# Substitutions in a nanobody directed at a putative quinol monooxygenase

The target is a putative quinol monooxygenase from Paenibacillaceae, and the sequence studied may be one domain of it. Its binding site combines helical surface, bearing acidic and aromatic side chains, with largely hydrophobic strands. All structures and binding effects described here are computed, and however plausible, none has been measured.

Target sequence: MIIIHADLNVLPDKKEAFLEAVKPLIRASQAEKGCIRYTLMHEVGEEKLIYTFVEEWEDQAALDFHNATDHFITFDKLVPSLTSGKTMKVLTTTDTK

The binder is a 116-residue nanobody, numbered sequentially rather than by an antibody scheme.

Starting sequence: QVQLVESGGGLVQPGGRLRLSCAASGFAFSLYAMQWYRQSPGTERELVAAISGSGDTTDYGDSVKGRFTISRDNAKTTVYLEMNSLKPEDTATYYCSAFLTFFRYWGRGTQVTVSS

This is the structural model for those sequences.
């Protein structure tokens, strides 16, 4: 299993545009074969607009497929205009489900 | 610190061959899709070849299909481009790229010149 936490610092004037754009990405990604989890999270009480994609993939093939999908590519092209920064943590484990 | 270092460029005659290498460090290489891009002066960067993190899936630009082969060695954290039947129009700076979800890294490039 591959686990990704991708933190995106969303521009204050782009918050609503970001949240609307992410919805079709989440729905389509959750329907992918090999997607265990695909969610967008925000820390309760955090005033900074830091949103975290929490992604869990069965294997590398599932992740490779996701990165080539139209729904991912379309959203990825918007990220530079909606965000001021990003960080990522990636973990691999033998646990599934 | 993420680093991508290209090597193997040079001057070659038409019909010749070269092998480019890109040594990677500072990231979980096997999780990243790897690509070769090229750029001639006055043009935009174009995709030459791509390989998935697993190595199972490859893709090629139409102008290089059948002549170029991308491969990777995850144990050596290195991606390769075998270039055969080189043409003058293949003359460009070749860039290695790594991509995983929202994150893309670039190397500094290596020059390939195909000329008689």
């Amino acid at each position: 299993m591959i686990i990704i936490h991708a933190d995106l610092n969303v521009l204050p004037d782009k918050k609503e545009a970001f949240l609307e754009a992410v919805k079709p990405l989440i729905r389509a990604s959750q329907a992918e074969k090999g997607c265990i989890r695909y969610t967008l999270m925000h820390e309760v009480g955090e005033e900074k607009l830091i949103y975290t994609f929490v992604e869990e993939w069965e294997d590398q093939a599932a992740l490779d497929f996701h990165n080539a999908t139209d729904h991912f590519i379309t959203f990825d092209k918007l990220v530079p205009s909606l965000t001021s920064g990003k960080t990522m943590k990636v973990l691999t484990t033998t646990d599934t489900k | 610190q993420v680093q991508l270092v290209e090597s193997g460029g040079g001057l070659v005659q038409p019909g010749g061959r070269l092998r480019l290498s890109c040594a990677a460090s500072g990231f979980a290489f096997s999780l990243y899709a790897m690509q070769w891009y090229r750029q001639s002066p006055g043009t935009e960067r174009e995709l030459v070849a791509a390989i998935s993190g697993s190595g199972d899936t490859t893709d090629y630009g139409d102008s290089v299909k059948g002549r170029f082969t991308i491969s990777r060695d995850n144990a050596k954290t290195t991606v390769y481009l075998e270039m055969n039947s080189l043409k003058p129009e293949d003359t460009a700076t070749y860039y290695c790229s790594a991509f995983l979800t929202f994150f893309r890294y670039w190397g500094r490039g290596t020059q390939v010149t195909v000329s008689s």

Initially, binder L31 in CDR1 rests on target I2, V90 and T92, while CDR2 hydrogen-bonds to target D64. CDR3 spans helix and strands through binder F99, L100, F102 and F103. Each design modifies the current lead, which at first is this sequence.

## 1. Positions 100 and 103

Substituting L to I at position 100 and F to Q at position 103 places predicted binding far below the current lead. The original CDR3 residues both touch target M88, with binder L100 also reaching L63 and F103 covering K86 and T87. The variant has no reliable pose; altered branching or added polarity may disturb this packing.

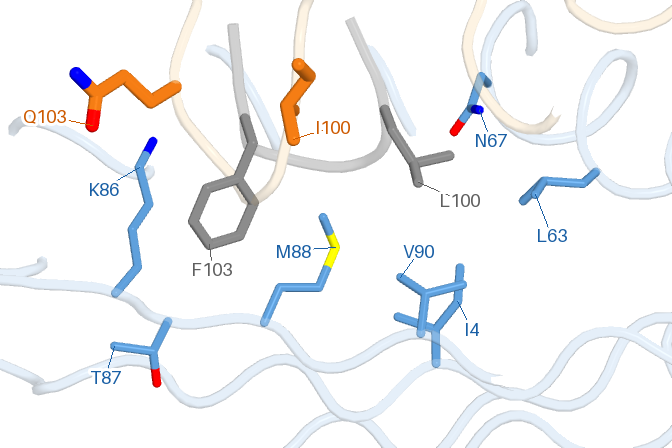
I100 and Q103 overlaid on the earlier pose near target L63 and M88, with old side chains gray, new ones orange and target residues blue. The close-ups each come from a single predicted structure, whose polar contacts are dashed; some don't hold up in repeat predictions, and the text doesn't count them.

## 2. Positions 52 and 102

One would expect S to Y at position 52 with F to E at position 102 to weaken binding greatly. Binder S52 lies against target D64, and F102 occupies a pocket formed by target A6, F53, F72, F75, D76 and V79. No dependable pose emerges. A carboxylate probably suits this mostly nonpolar pocket poorly, although the bulky tyrosine may also contribute.

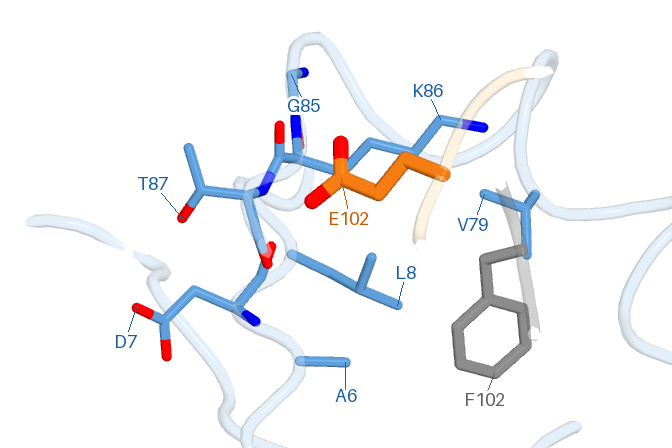
F to E at position 102, overlaid on the earlier pose near target A6, L8 and V79.

## 3. Positions 52 and 101

Given S to R at position 52 and T to S at position 101, predicted binding drops sharply. Binder T101 only grazes the target around I4, E55 and F72. Arginine might in principle pair with target D64, but the complex cannot be placed with confidence, and the contacts leave the loss unexplained.

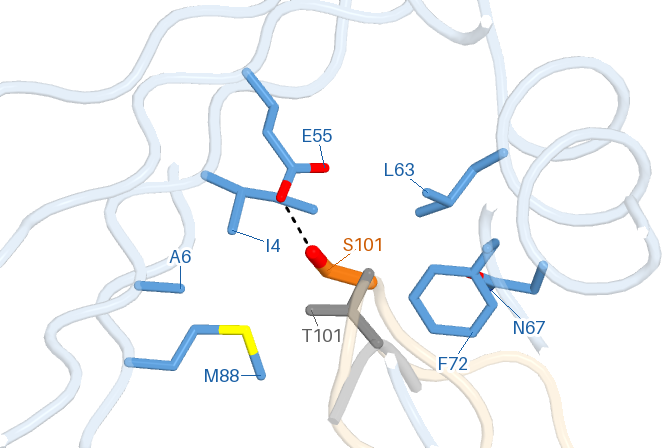
T to S at position 101, near target I4, E55 and F72.

## 4. Positions 28 and 54

The binder carrying A to I at position 28 and S to G at position 54 is predicted to outperform the current lead. In CDR1, I28 brushes target V90, where alanine made no lasting contact. Binder G54 keeps the backbone hydrogen bond to target D64 but gives up serine's other bond and its packing on Q60. Binder S30 gains a backbone hydrogen bond to target Q60, suggesting that the loops settle differently. Both substitutions are carried forward.

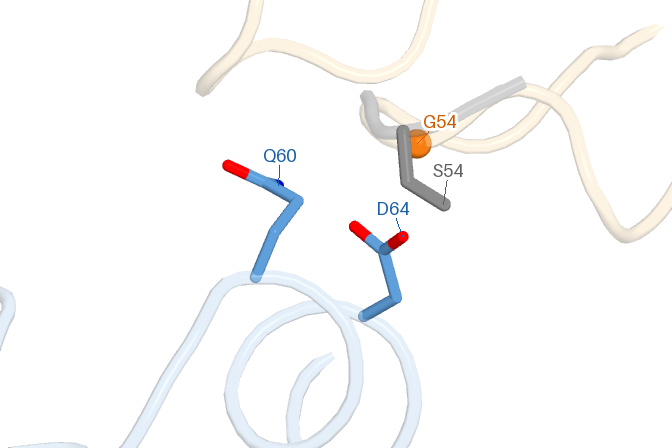
S to G at position 54, beside target Q60 and D64.

## 5. Positions 99 and 102

Evaluation of F to S at position 99 with F to V at position 102 puts predicted binding below the current lead. Binder S99 loses the contact with target F72. Binder V102 still touches target F72, F75 and V79, but no longer A6, F53 or D76. Reduced hydrophobic burial plausibly outweighs a new backbone hydrogen bond between binder T101 and target N67.

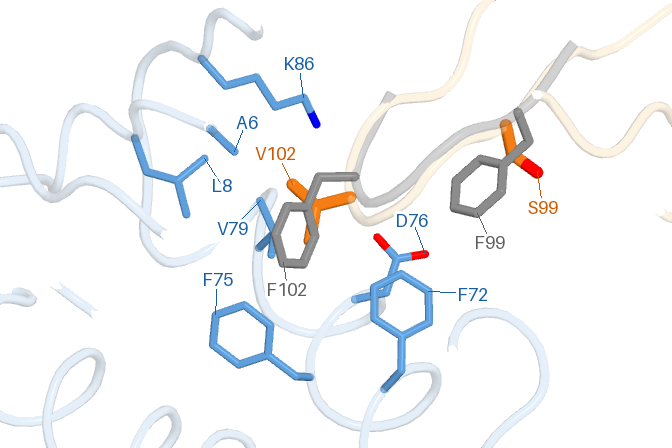
S99 and V102 of the binder, near target F72, F75 and V79.

## 6. Positions 54 and 101

With G to T at position 54 and T to D at position 101, the variant is expected to bind much more weakly. In the current lead, binder G54 bonds to target D64, and T101 packs against target I4 and F72. No reliable pose remains to show how either replacement is accommodated.

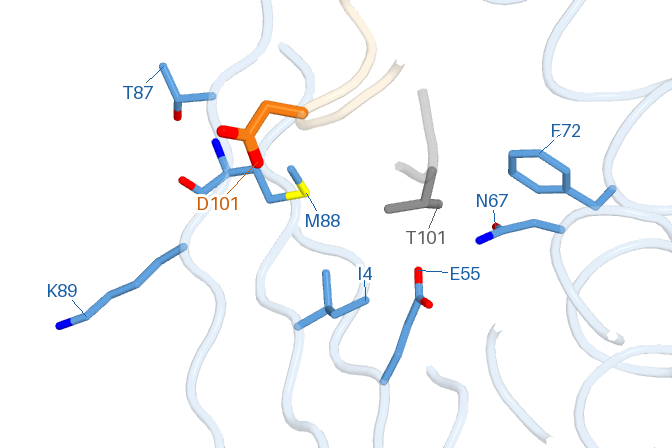
T to D at position 101, overlaid on the earlier pose near target I4, E55 and F72.

## 7. Positions 101 and 103

Combining T to D at position 101 with F to L at position 103 lowers modelled binding steeply, again leaving the pose unresolved. Aspartate brings charge to a position near target I4 and E55, while leucine offers less surface to target K86, T87 and M88. The recurrence of binder D101 suggests a cost in this background, without isolating it.

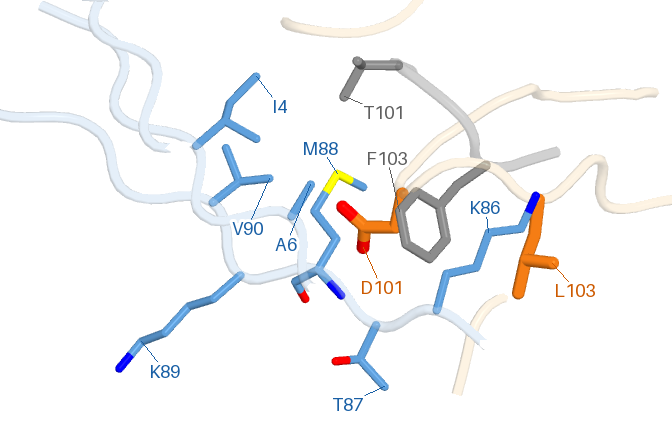
D101 and L103 overlaid on the earlier pose near target I4, T87 and M88.

## 8. Positions 31, 53, 54 and 103

This design carries L to G at position 31, G to E at 53, G to R at 54 and F to L at 103, and is predicted to fall far short of the current lead. It has no credible pose. Glycine removes the side chain covering target I2, V90 and T92, and glutamate introduces negative charge where CDR2 bonds to target D64. Either could be damaging.

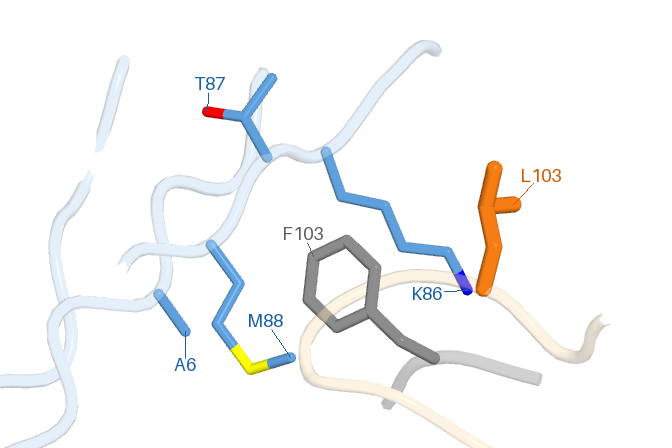
F to L at position 103, overlaid on the earlier pose near target K86, T87 and M88.

## 9. Positions 31 and 100

Substituting L to V at both positions 31 and 100 ranks far below the current lead in predicted binding. Binder L31 reaches target I2, V90 and T92, and L100 reaches target L63 and M88. Valine is hydrophobic but shorter, so lost reach may explain why no convincing pose is found.

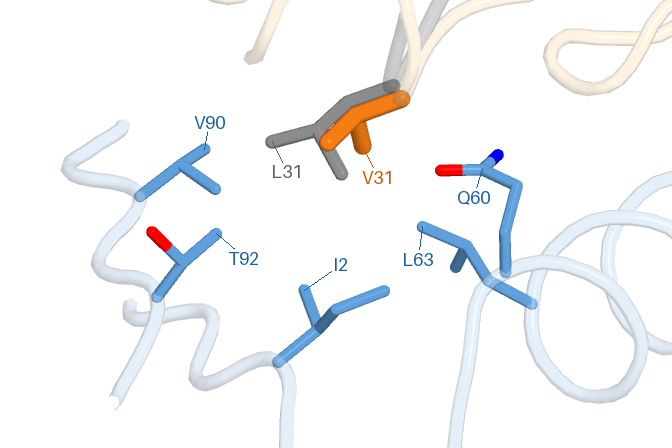
L to V at position 31, overlaid on the earlier pose near target I2, V90 and T92.

## 10. Positions 53, 54, 99 and 103

One would expect G to L at position 53, G to T at 54, F to K at 99 and F to L at 103 together to tighten binding. Binder L53 adds packing on target L63 and D64, while T54 adds packing on Q60 and a further hydrogen bond to D64. Binder K99 trades contact with target F72 for a salt bridge to D76, and L103 preserves the strand contacts of phenylalanine.

These gains apparently offset some packing lost by binder L31, L100 and T101, though no substitution can be credited alone. All four enter the current lead, including T54 and L103, which earlier accompanied predicted losses.

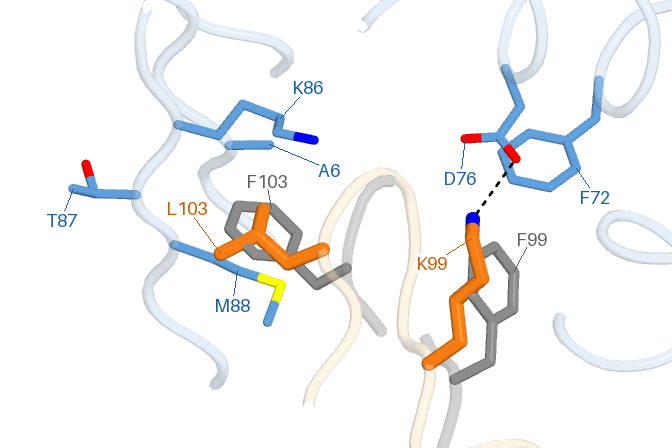
K99 and L103 of the binder, near target D76, K86, T87 and M88.

## 11. Positions 31 and 102

Given L to F at position 31 and F to W at position 102, computed binding falls markedly. Binder F31 extends from target I2 to Q60, V90 and T92. Binder W102 stays in the pocket, exchanging target L8 for L25, but loses the backbone hydrogen bond to K86. Binder Y32 and L103 lose contact with target M88 and T87, respectively. The larger rings may displace the loops from the strand.

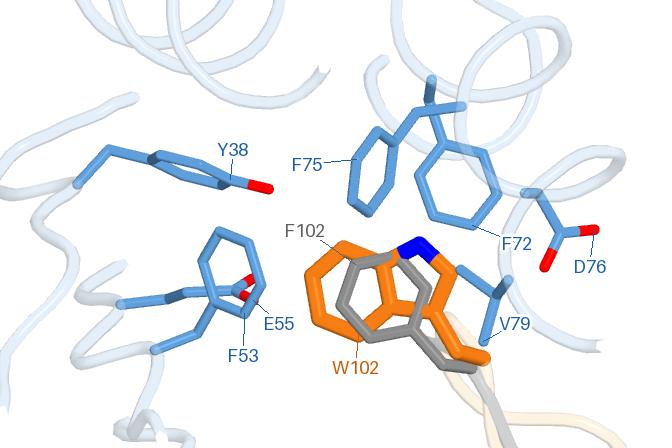
F to W at position 102, among target F53, F72, F75 and V79.

## 12. Positions 52 and 103

A variant bearing S to H at position 52 and L to I at position 103 is predicted to underperform the current lead. Binder H52 retains a hydrogen bond to target D64, and I103 touches the same strand residues as leucine. However, binder L53 and T54 both lose their backbone bonds to target D64, suggesting that histidine crowds CDR2.

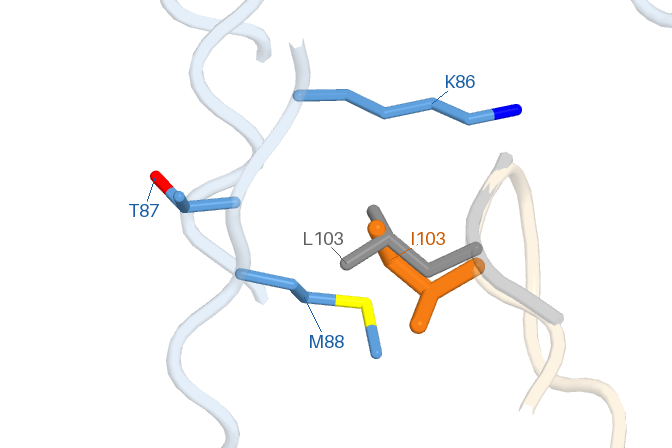
L to I at position 103, against target K86, T87 and M88.

## 13. Positions 30, 52, 100 and 103

Substituting S to N at position 30, S to K at 52, L to Y at 100 and L to F at 103 puts predicted binding far beneath the current lead. No reliable pose is obtained. Phenylalanine served at 103 before, so suspicion falls more on enlarging binder S30 beside target Q60, S52 beside D64, or L100 against I4, M88 and V90.

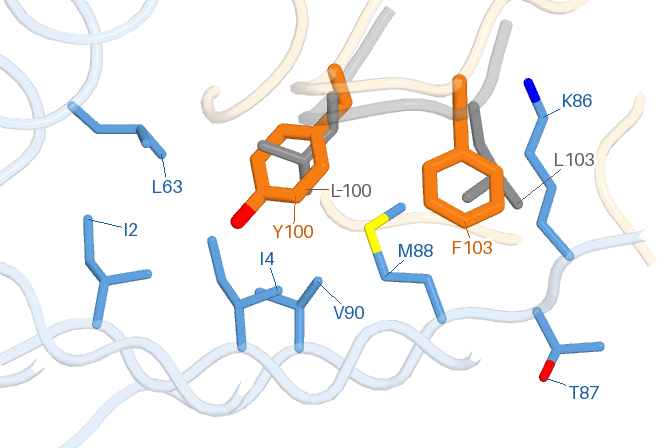
Y100 and F103 of the binder, near target I4, M88 and V90.

## 14. Positions 57 and 101

With T to R at position 57 and T to D at position 101, the binder is expected to bind more tightly. In CDR2, T57 made no persistent contact, whereas R57 forms a salt bridge with target D64, hydrogen-bonds to its backbone and packs on A68. Binder D101 loses threonine's contact with target I4 and sits near the like-charged E55. Arginine plausibly compensates for an awkward aspartate, but neither is tested alone. Both are carried forward.

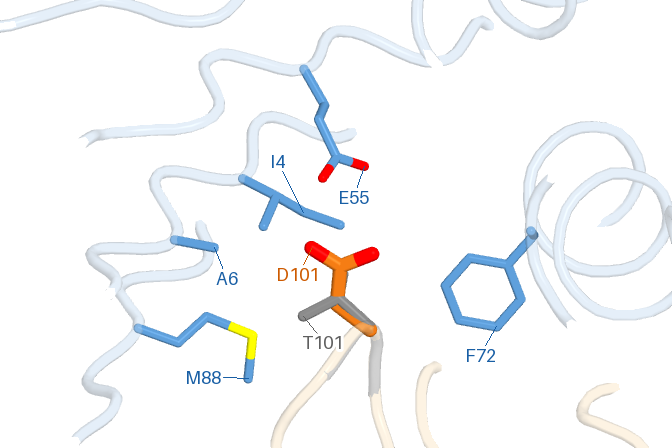
T to D at position 101, near target I4, E55 and F72.

## 15. Positions 101 and 102

Following D to M at position 101 and F to E at position 102, predicted binding declines greatly. The binder adopts a different pose, with M101 on target P24, L25, H71, T74 and F75, and E102 on target A28. Any relief of repulsion from target E55 is seemingly outweighed by losing the aromatic anchor.

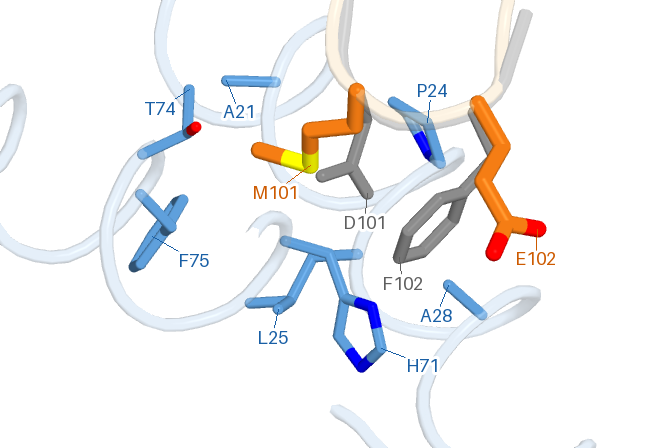
M101 and E102 near target P24, L25 and A28, with the old binder overlaid on the new pose.

## 16. Positions 53 and 101

The design with L to F at position 53 and D to R at position 101 is predicted to bind far less well than the current lead. Arginine could complement target E55, yet no trustworthy pose results. It may be too long here, or phenylalanine may fit poorly where binder L53 meets target Q60, L63 and D64.

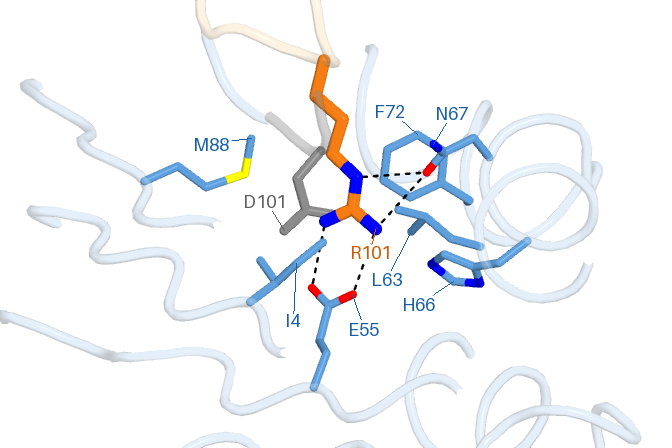
D to R at position 101, near target E55, L63 and N67.

## 17. Positions 30, 57, 100 and 103

Evaluation of S to E at position 30, R to F at 57, L to Y at 100 and L to Y at 103 places predicted binding far below the current lead. The pose is undetermined. Binder F57 cannot form the salt bridge to target D64, and both tyrosines replace leucines resting on target M88, so several causes are possible.

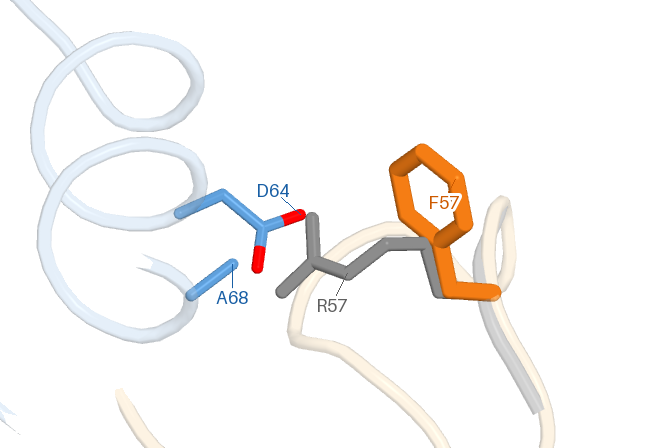
R to F at position 57, overlaid on the earlier pose near target D64 and A68.

## 18. Positions 32, 52, 100 and 102

One would expect Y to F at position 32, S to H at 52, L to M at 100 and F to V at 102 to weaken binding substantially. Binder Y32 and S52 only lightly touch target M88 and D64, respectively, whereas L100 and F102 provide hydrophobic packing. No reliable pose survives, consistent with the earlier predicted losses involving H52 and V102.

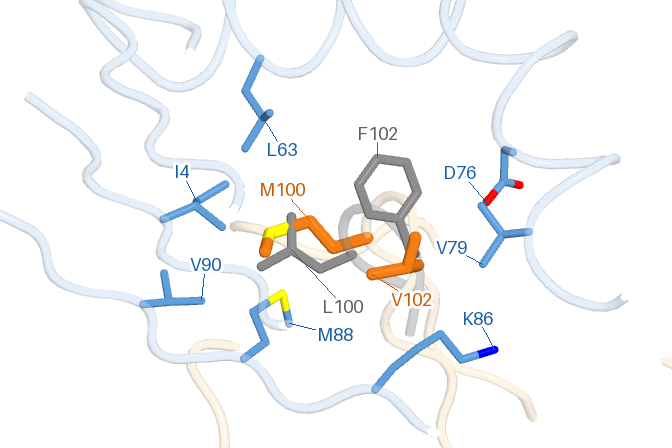
M100 and V102 overlaid on the earlier pose near target V79, M88 and V90.

## What the predictions favor

Design 14 is the best overall, with a confidently modelled interface and predicted binding far above the start. It carries I28, L53, T54, R57, K99, D101 and L103.

Final sequence: QVQLVESGGGLVQPGGRLRLSCAASGFIFSLYAMQWYRQSPGTERELVAAISLTGDRTDYGDSVKGRFTISRDNAKTTVYLEMNSLKPEDTATYYCSAKLDFLRYWGRGTQVTVSS

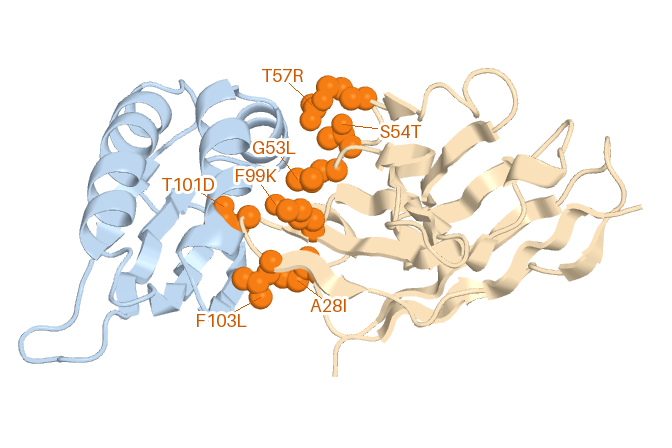
The final complex, with the target pale blue, the binder pale orange and side chains differing from the start as orange spheres.

The predictions favor phenylalanine at binder position 102, filling the pocket lined by target L8, F53, F72, F75 and V79. Leucines at binder positions 31 and 100, with leucine or phenylalanine at 103, cover the target's strands. Around target D64, the preferred CDR2 has a small S52, hydrophobic L53, hydrogen-bonding T54 and cationic R57. Binder K99 pairs with target D76, and the backbone of binder S30 bonds to target Q60.

The models argue against larger residues at binder position 52, against charge or a change of size at 102, and against replacing the leucines at 31 and 100. Binder D101, close to target E55, is tolerated in the final combination without being shown to help. Because every design changes several residues at once, these preferences remain inferences from combinations.